# Reshaping a minibinder for a halobacterial endonuclease domain

A tryptophan, set in a helix among small polar residues, a leucine and a run of charges, was the landmark of the site considered here. The target was a PD(D/E)XK endonuclease domain-containing protein from Halobacteria.

Target sequence: MTFPDVTRREMRRIDERAGDENGEFAERLVAAHYGITHANDRADWYDCVHEERGTKYEVKATQVRIDGLDPDSRVEVGGRFRLWEGQTRSLLNSDAQNTAWFVFVLLDENGSPVDHRRMRPSTVWSLVRDEFGGWDESGHREMGRQQKVPIEAVF

Starting minibinder, 64 residues: QVSEEERMGFMDRIHNSISPEDRARYKALVRAIARPRSDEAREEAERLTDELQDRLWREFRAAR

Predicted complex (target, then binder):
């Protein structure tokens, strides 16, 4: 059971609000599950916040299978989690006592939840630097550098 | 209450200036998370990483 604290009624409402947007769906699932505020419009480096404690959560979602980048092969590949250097630095800087979180959400090919796992921003930072070559991919002008990590590094 | 310099100082410490023994253990744990031999091994590596980070953070704060 991936999100046991989300009722069936809540799940339906979340699905209706998010539509086809896997990222928003995952954010709302996390917010409902942990009883925290969905606040993705407050800053570009977190999606949810525990209002009383100030704990920040960044939600990352991917699917277990997506279409491959080579259309001629017609081979599905596992999804990957896109991580941004700037967001990760911001979570680290907000988290003087390791109270901020990445929440990774795994969805099936239809967008239904499969699993989720929390990881500390310090662990994510080290994972990227030590095991995935650092923040070396071109990214977005406003978001900065990125790195992608496979599902197997989280689940 | 904690400055941005303190937070990035902690991350620099983990990567650059903790004891060689702690750094080697930390790197081995992160590798085990990234390339686990089993689901159980990943879960153990994650738990041990969390414990080590908590200890190192406490030591970092105490050294100020």
């Amino acid at each position: 059971m991936t999100f046991p604290d989300v009722t069936r009624r809540e799940m339906r409402r979340i699905d209706e609000r998010a539509g086809d947007e896997n990222g928003e769906f995952a954010e709302r699932l996390v917010a409902a599950h942990y009883g925290i505020t969905h606040a993705n419009d407050r800053a570009d480096w977190y999606d949810c916040v525990h209002e009383e404690r100030g704990t920040k959560y960044e939600v990352k979602a991917t699917q277990v299978r997506i279409d491959g980048l080579d259309p001629d092969s017609r081979v599905e590949v596992g999804g990957r989690f896109r991580l941004w250097e700037g967001q990760t630095r911001s979570l680290l800087n907000s988290d003087a006592q390791n109270t901020a979180w990445f929440v990774f959400v795994l969805l099936d090919e239809n967008g239904s939840p499969v699993d989720h796992r929390r990881m500390r921003p310090s662990t994510v930072w080290s994972l990227v630097r030590d095991e995935f070559g650092g923040w070396d991919e071109s990214g977005h002008r406003e978001m900065g550098r990125q790195q992608k990590v496979p599902i197997e590094a989280v689940f | 209450q904690v400055s941005e310099e303190e937070r990035m100082g902690f991350m620099d410490r983990i990567h650059n200036s903790i004891s060689p023994e702690d750094r080697a253990r930390y790197k081995a744990l992160v590798r085990a998370i990234a390339r686990p031999r089993s689901d159980e091994a990943r879960e153990e590596a994650e738990r041990l990483t969390d414990e080590l980070q908590d200890r190192l953070w406490r030591e970092f704060r105490a050294a100020r």

All structures and changes in binding were computed, and none was checked by experiment. Each step made one replacement in the incumbent, the best binder so far. The starting design had no reliable placement on the target.

## Step 1: Position 26

Y to F at position 26 was predicted to be harmful. It removed a hydroxyl from the binder's second helix, but neither version was placed reliably enough to show why that mattered.

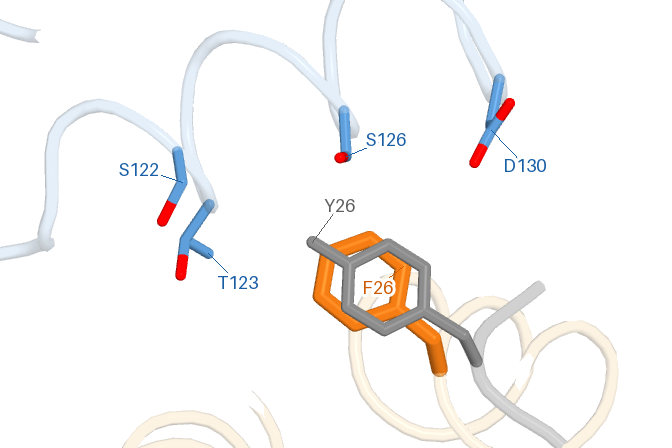
Y to F at position 26, with the old side chain gray, the new one orange, and target S122, T123, S126 and D130 blue. Only one of the repeated predictions is pictured each time, with dashes for its possible hydrogen bonds; some don't hold up in repeat predictions, and the text doesn't count them.

## Step 2: Position 2

V to Y at position 2 scored below the incumbent. With an aromatic ring in the binder's opening loop, the pose remained uncertain.

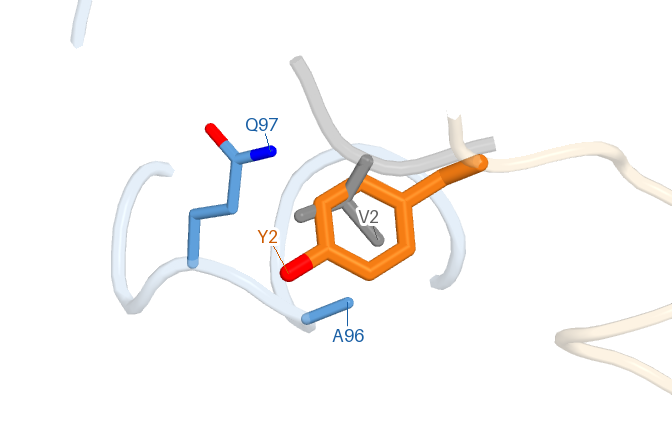
V to Y at position 2, with target A96 and Q97.

## Step 3: Position 7

R to Q at position 7 decreased predicted affinity. A neutral, polar amide in the first helix did not settle the binder's placement.

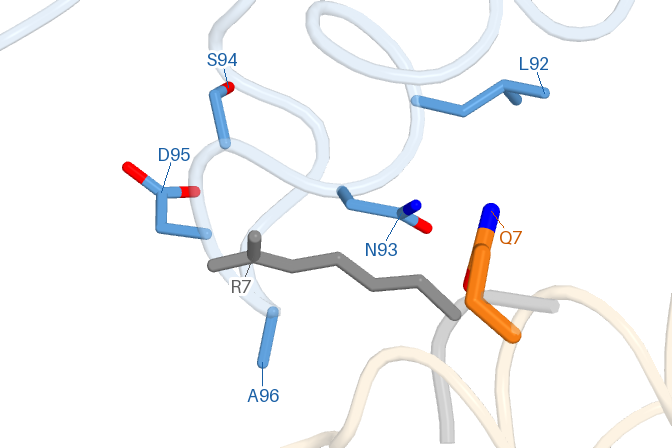
R to Q at position 7, with target L92 through A96.

## Step 4: Position 34

A to Y at position 34 gave a poorer predicted binder. It added bulk to the second helix, with no trustworthy contacts to explain the loss.

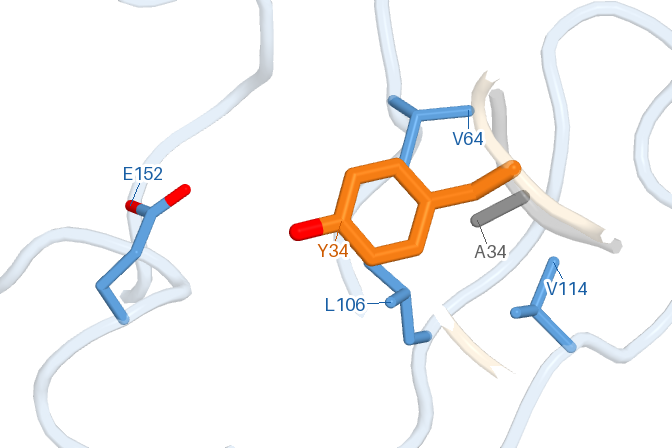
A to Y at position 34, the old binder overlaid on the new pose, with target V64, L106, V114 and E152.

## Step 5: Position 43

For E to I at position 43, the predicted effect was negative. A charge in the third helix became nonpolar, and the interface stayed unresolved.

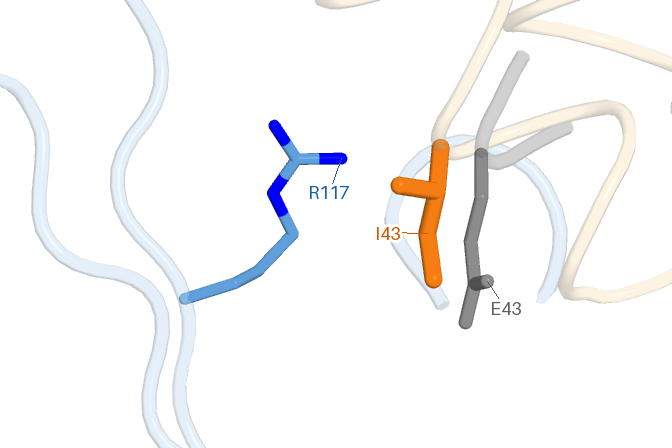
E to I at position 43, with target R117.

## Step 6: Position 2

V to T at position 2 was predicted to be harmful. Threonine kept valine's branched shape while adding polarity, but no dependable pose suggested a cause.

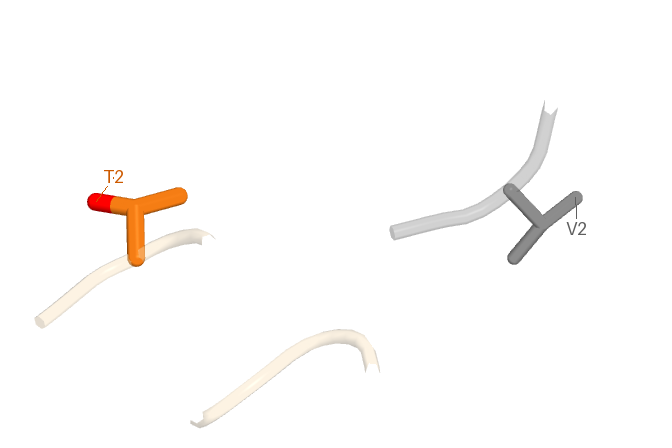
V to T at position 2, the old binder overlaid on the new pose.

## Step 7: Position 7

R to Y at position 7 left predicted affinity about unchanged. The aromatic ring brought no clear docking position and was not kept.

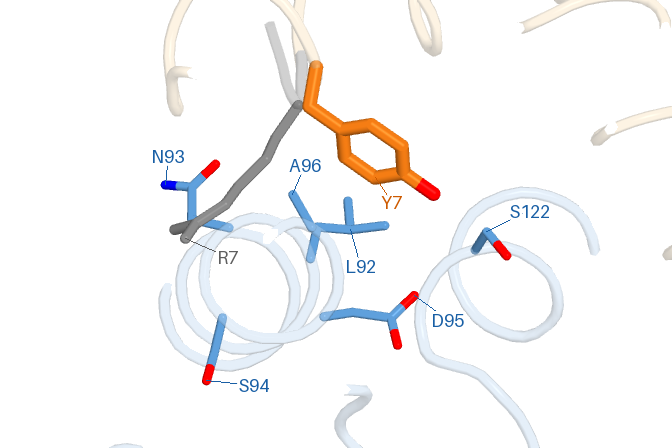
R to Y at position 7, with target L92 through A96 and S122.

## Step 8: Position 15

H to Y at position 15 scored below the incumbent. The ring in the first helix grew larger, but its partners could not be assigned.

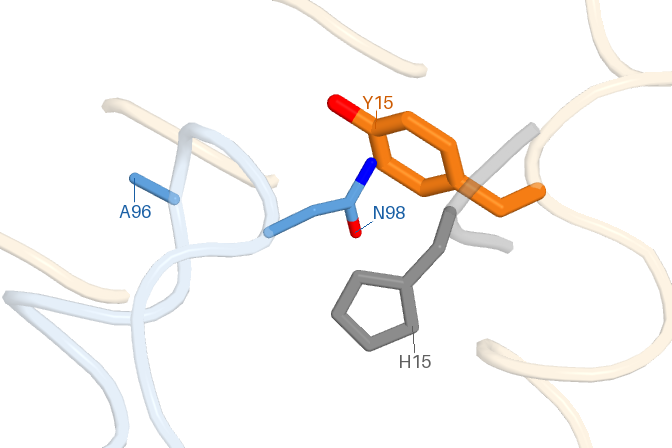
H to Y at position 15, the old binder overlaid on the new pose, with target A96 and N98.

## Step 9: Position 7

R to K at position 7 made a poorer predicted binder. Lysine preserved the positive charge, and placement remained doubtful. The starting design was still the incumbent.

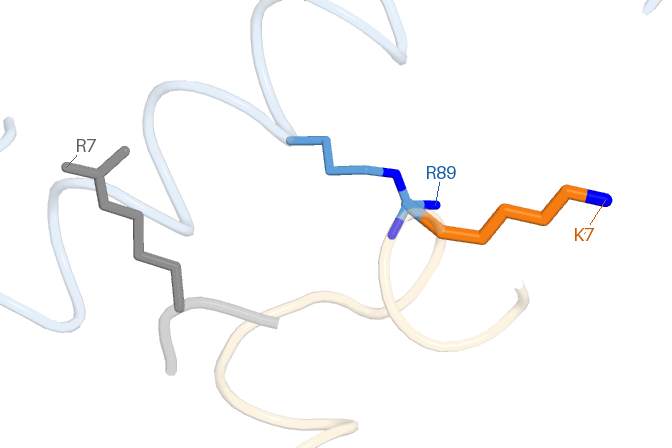
R to K at position 7, the old binder overlaid on the new pose, with target R89.

## Step 10: Position 7

R to L at position 7 greatly increased predicted affinity. The binder now had a well-defined pose, with L7 resting against L92 and N93 on a target helix.

Leucine can cover a nonpolar neighbor without the cost of stripping water from a charged or polar group. Since glutamine, lysine and tyrosine had not helped, the patch seemed to prefer a nonpolar, nonaromatic side chain. This design became the incumbent.

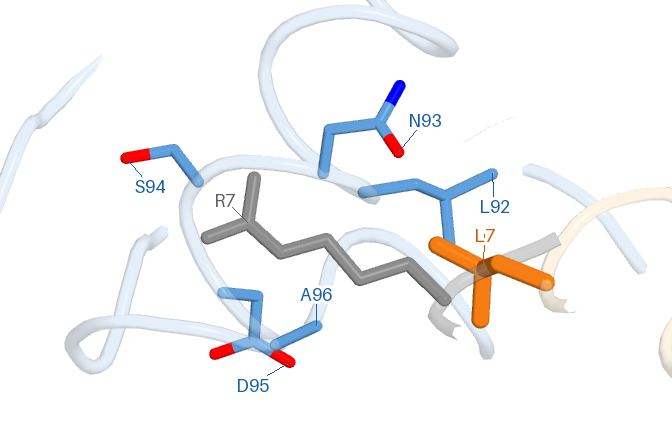
R to L at position 7, with target L92 through A96.

## Step 11: Position 46

E to I at position 46 was predicted to be helpful. In the binder's third helix, E46 had formed a salt bridge with target R117. Isoleucine lay against that same arginine, whose hydrocarbon stem can accept a nonpolar partner.

The pose also shifted. Binder I33 gained contact with target L127, and binder A34 with target E131 and F132. Meanwhile, binder M8 left target L92 and W125, and binder R23 lost its salt bridge to target D130. The benefit may therefore have come from reseating the second helix as much as from local packing. I46 was carried forward with L7.

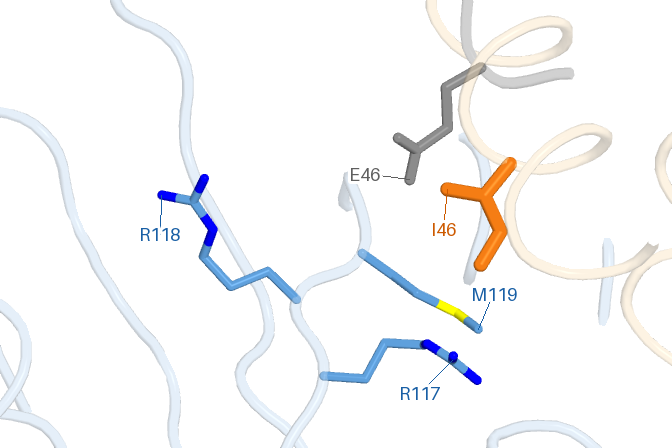
E to I at position 46, with target R117, R118 and M119.

## Step 12: Position 1

Q to L at position 1 was predicted to be harmless but offered no gain. Glutamine had leaned on target Q97, whereas leucine only grazed it, suggesting that this terminal contact contributed little. The incumbent kept Q1.

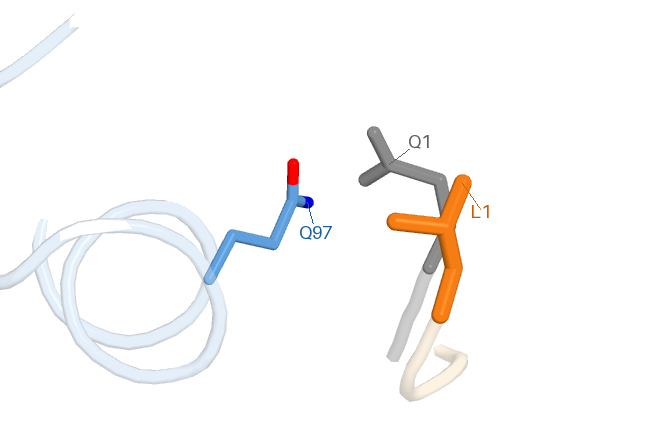
Q to L at position 1, with target Q97.

## Step 13: Position 27

With K to Y at position 27, predicted affinity decreased. Lysine in the second helix had just brushed target D130, while tyrosine pressed against it. Closer contact may have been a poor trade, because it crowded a carboxylate while removing a nearby positive charge. K27 stayed.

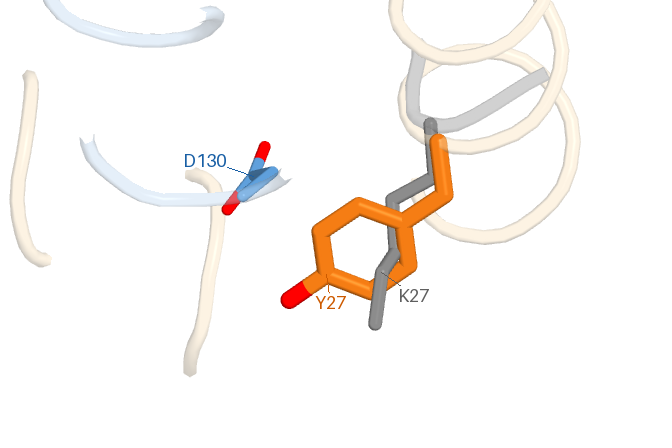
K to Y at position 27, with target D130.

## Step 14: Position 31

R to S at position 31 scored about level with the incumbent. Arginine had reached from the second helix to lie along target E131 and form a salt bridge, whereas serine scarcely reached it. Elsewhere, binder D39 gained a salt bridge with target R117, and binder D50 a hydrogen bond to target T123, possibly offsetting the loss. Serine was not adopted.

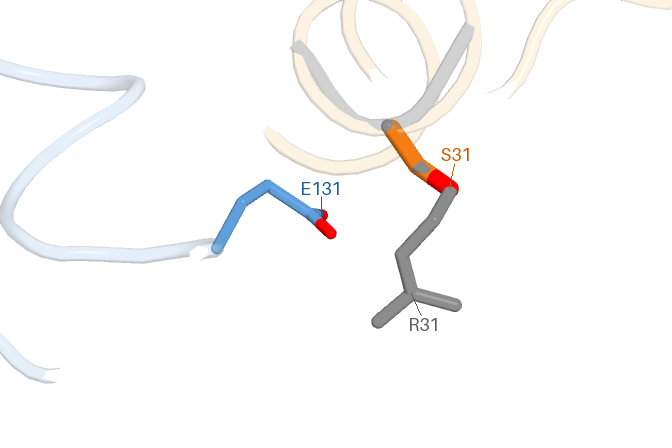
R to S at position 31, with target E131.

## Step 15: Position 7

L to M at position 7 produced a better predicted binder. Methionine kept the contact with target L92 and exchanged N93 for A96, while binder M8 regained target W125. The longer, unbranched side chain probably fitted this nonpolar surface more easily and let its neighbor settle. M7 joined I46 in the incumbent.

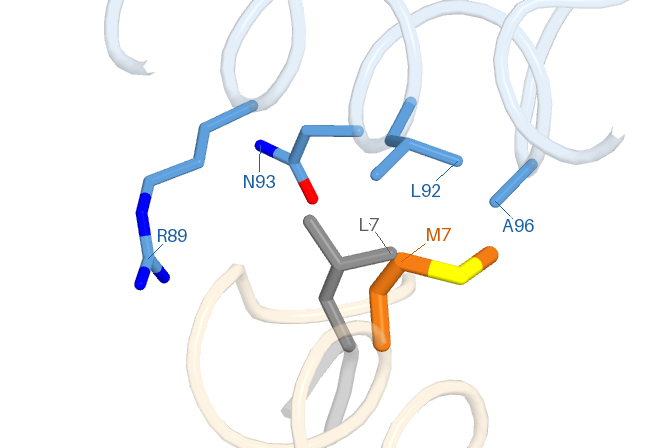
L to M at position 7, with target R89, L92, N93 and A96.

## Step 16: Position 31

The predicted effect of R to Y at position 31 was strongly negative. The packing and salt bridge with target E131 disappeared, and tyrosine found no lasting partner. Binder M7 also lost target A96, binder A34 lost target F132, and binder D12 lost its salt bridge to target R129.

Serine had been tolerated here, so the missing charge alone was an unlikely cause. More plausibly, the bulky, rigid ring disturbed the whole pose. R31 was retained.

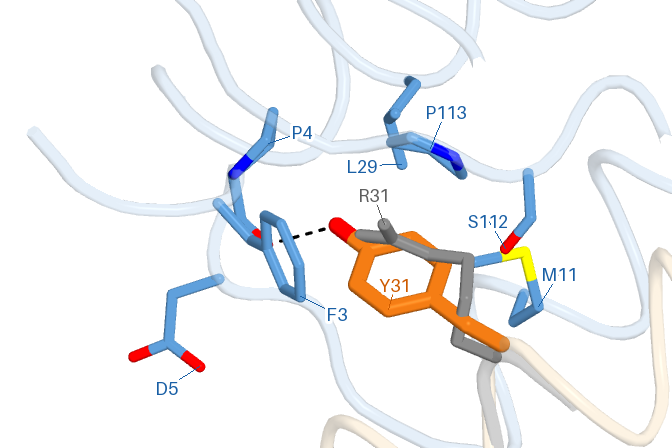
R to Y at position 31, the old binder overlaid on the new pose, with target residues including F3, P4, D5 and P113.

## Step 17: Position 8

M to F at position 8 scored below the incumbent. From the first helix, methionine had nestled against target R89, L92 and W125. Phenylalanine kept R89 and L92 but lost the tryptophan, and the salt bridge from binder D12 to target R129 broke. The ring apparently could not follow the surface as a flexible chain could, and M8 stayed.

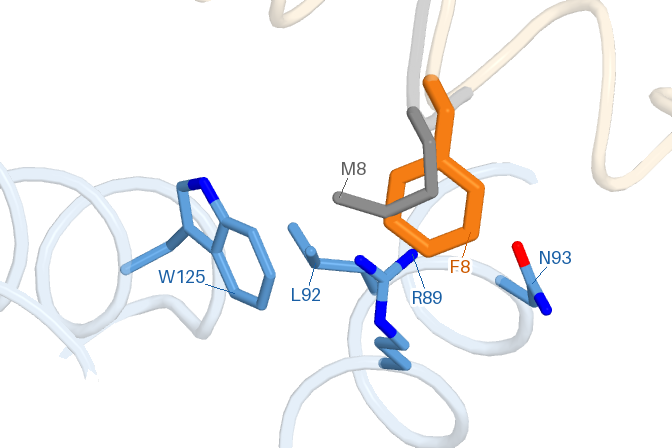
M to F at position 8, with target R89, L92, N93 and W125.

## The resulting design and what the target wanted

The best design came from step 15 and carried R to M at position 7 and E to I at position 46. It was a far better predicted binder than the start, with a confidently modeled interface.

Final sequence: QVSEEEMMGFMDRIHNSISPEDRARYKALVRAIARPRSDEAREEAIRLTDELQDRLWREFRAAR

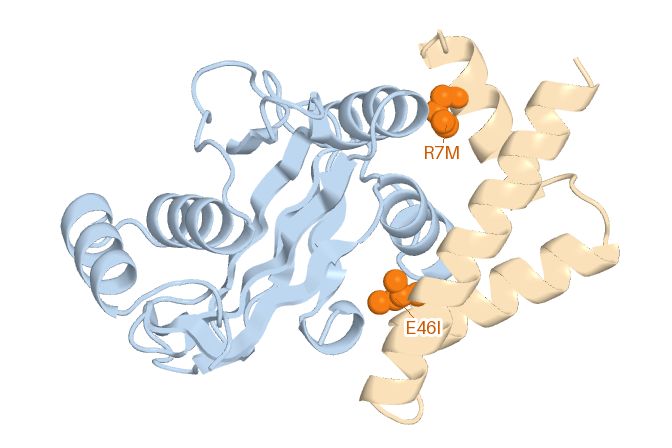
The final complex, with the target pale blue, the binder pale orange, and side chains that differ from the start as orange spheres.

In the first helix, the predictions favored flexible, nonpolar side chains: M7 against target L92 and A96, and M8 against target R89, L92 and W125. Binder M11, never varied, shared the surface around L92 and W125. At position 46 they favored isoleucine over glutamate, perhaps through the pose, since I46 was not among the final model's main contacts.

Across the middle of the site, binder H15 and Y26 hydrogen-bonded to target S126, binder V30 and I33 covered target L127, and the binder's small A34 met target E131 and F132. Complementary charges completed the arrangement: binder D12, E43 and D54 paired with target R129, R117 and R120, respectively, and binder R31 and R35 with target E131. The third helix added hydrogen bonds from R42 to the target backbone, and from D50 and Q53 to target T123. These roles came from the final model, and most were not probed in that pose.

The predictions argued against positive or small polar residues at position 7, and against the aromatic replacements tried at positions 8, 27 and 31. Overall, they favored pliable nonpolar packing around target L92 and W125, with the surrounding charges matched and left uncrowded.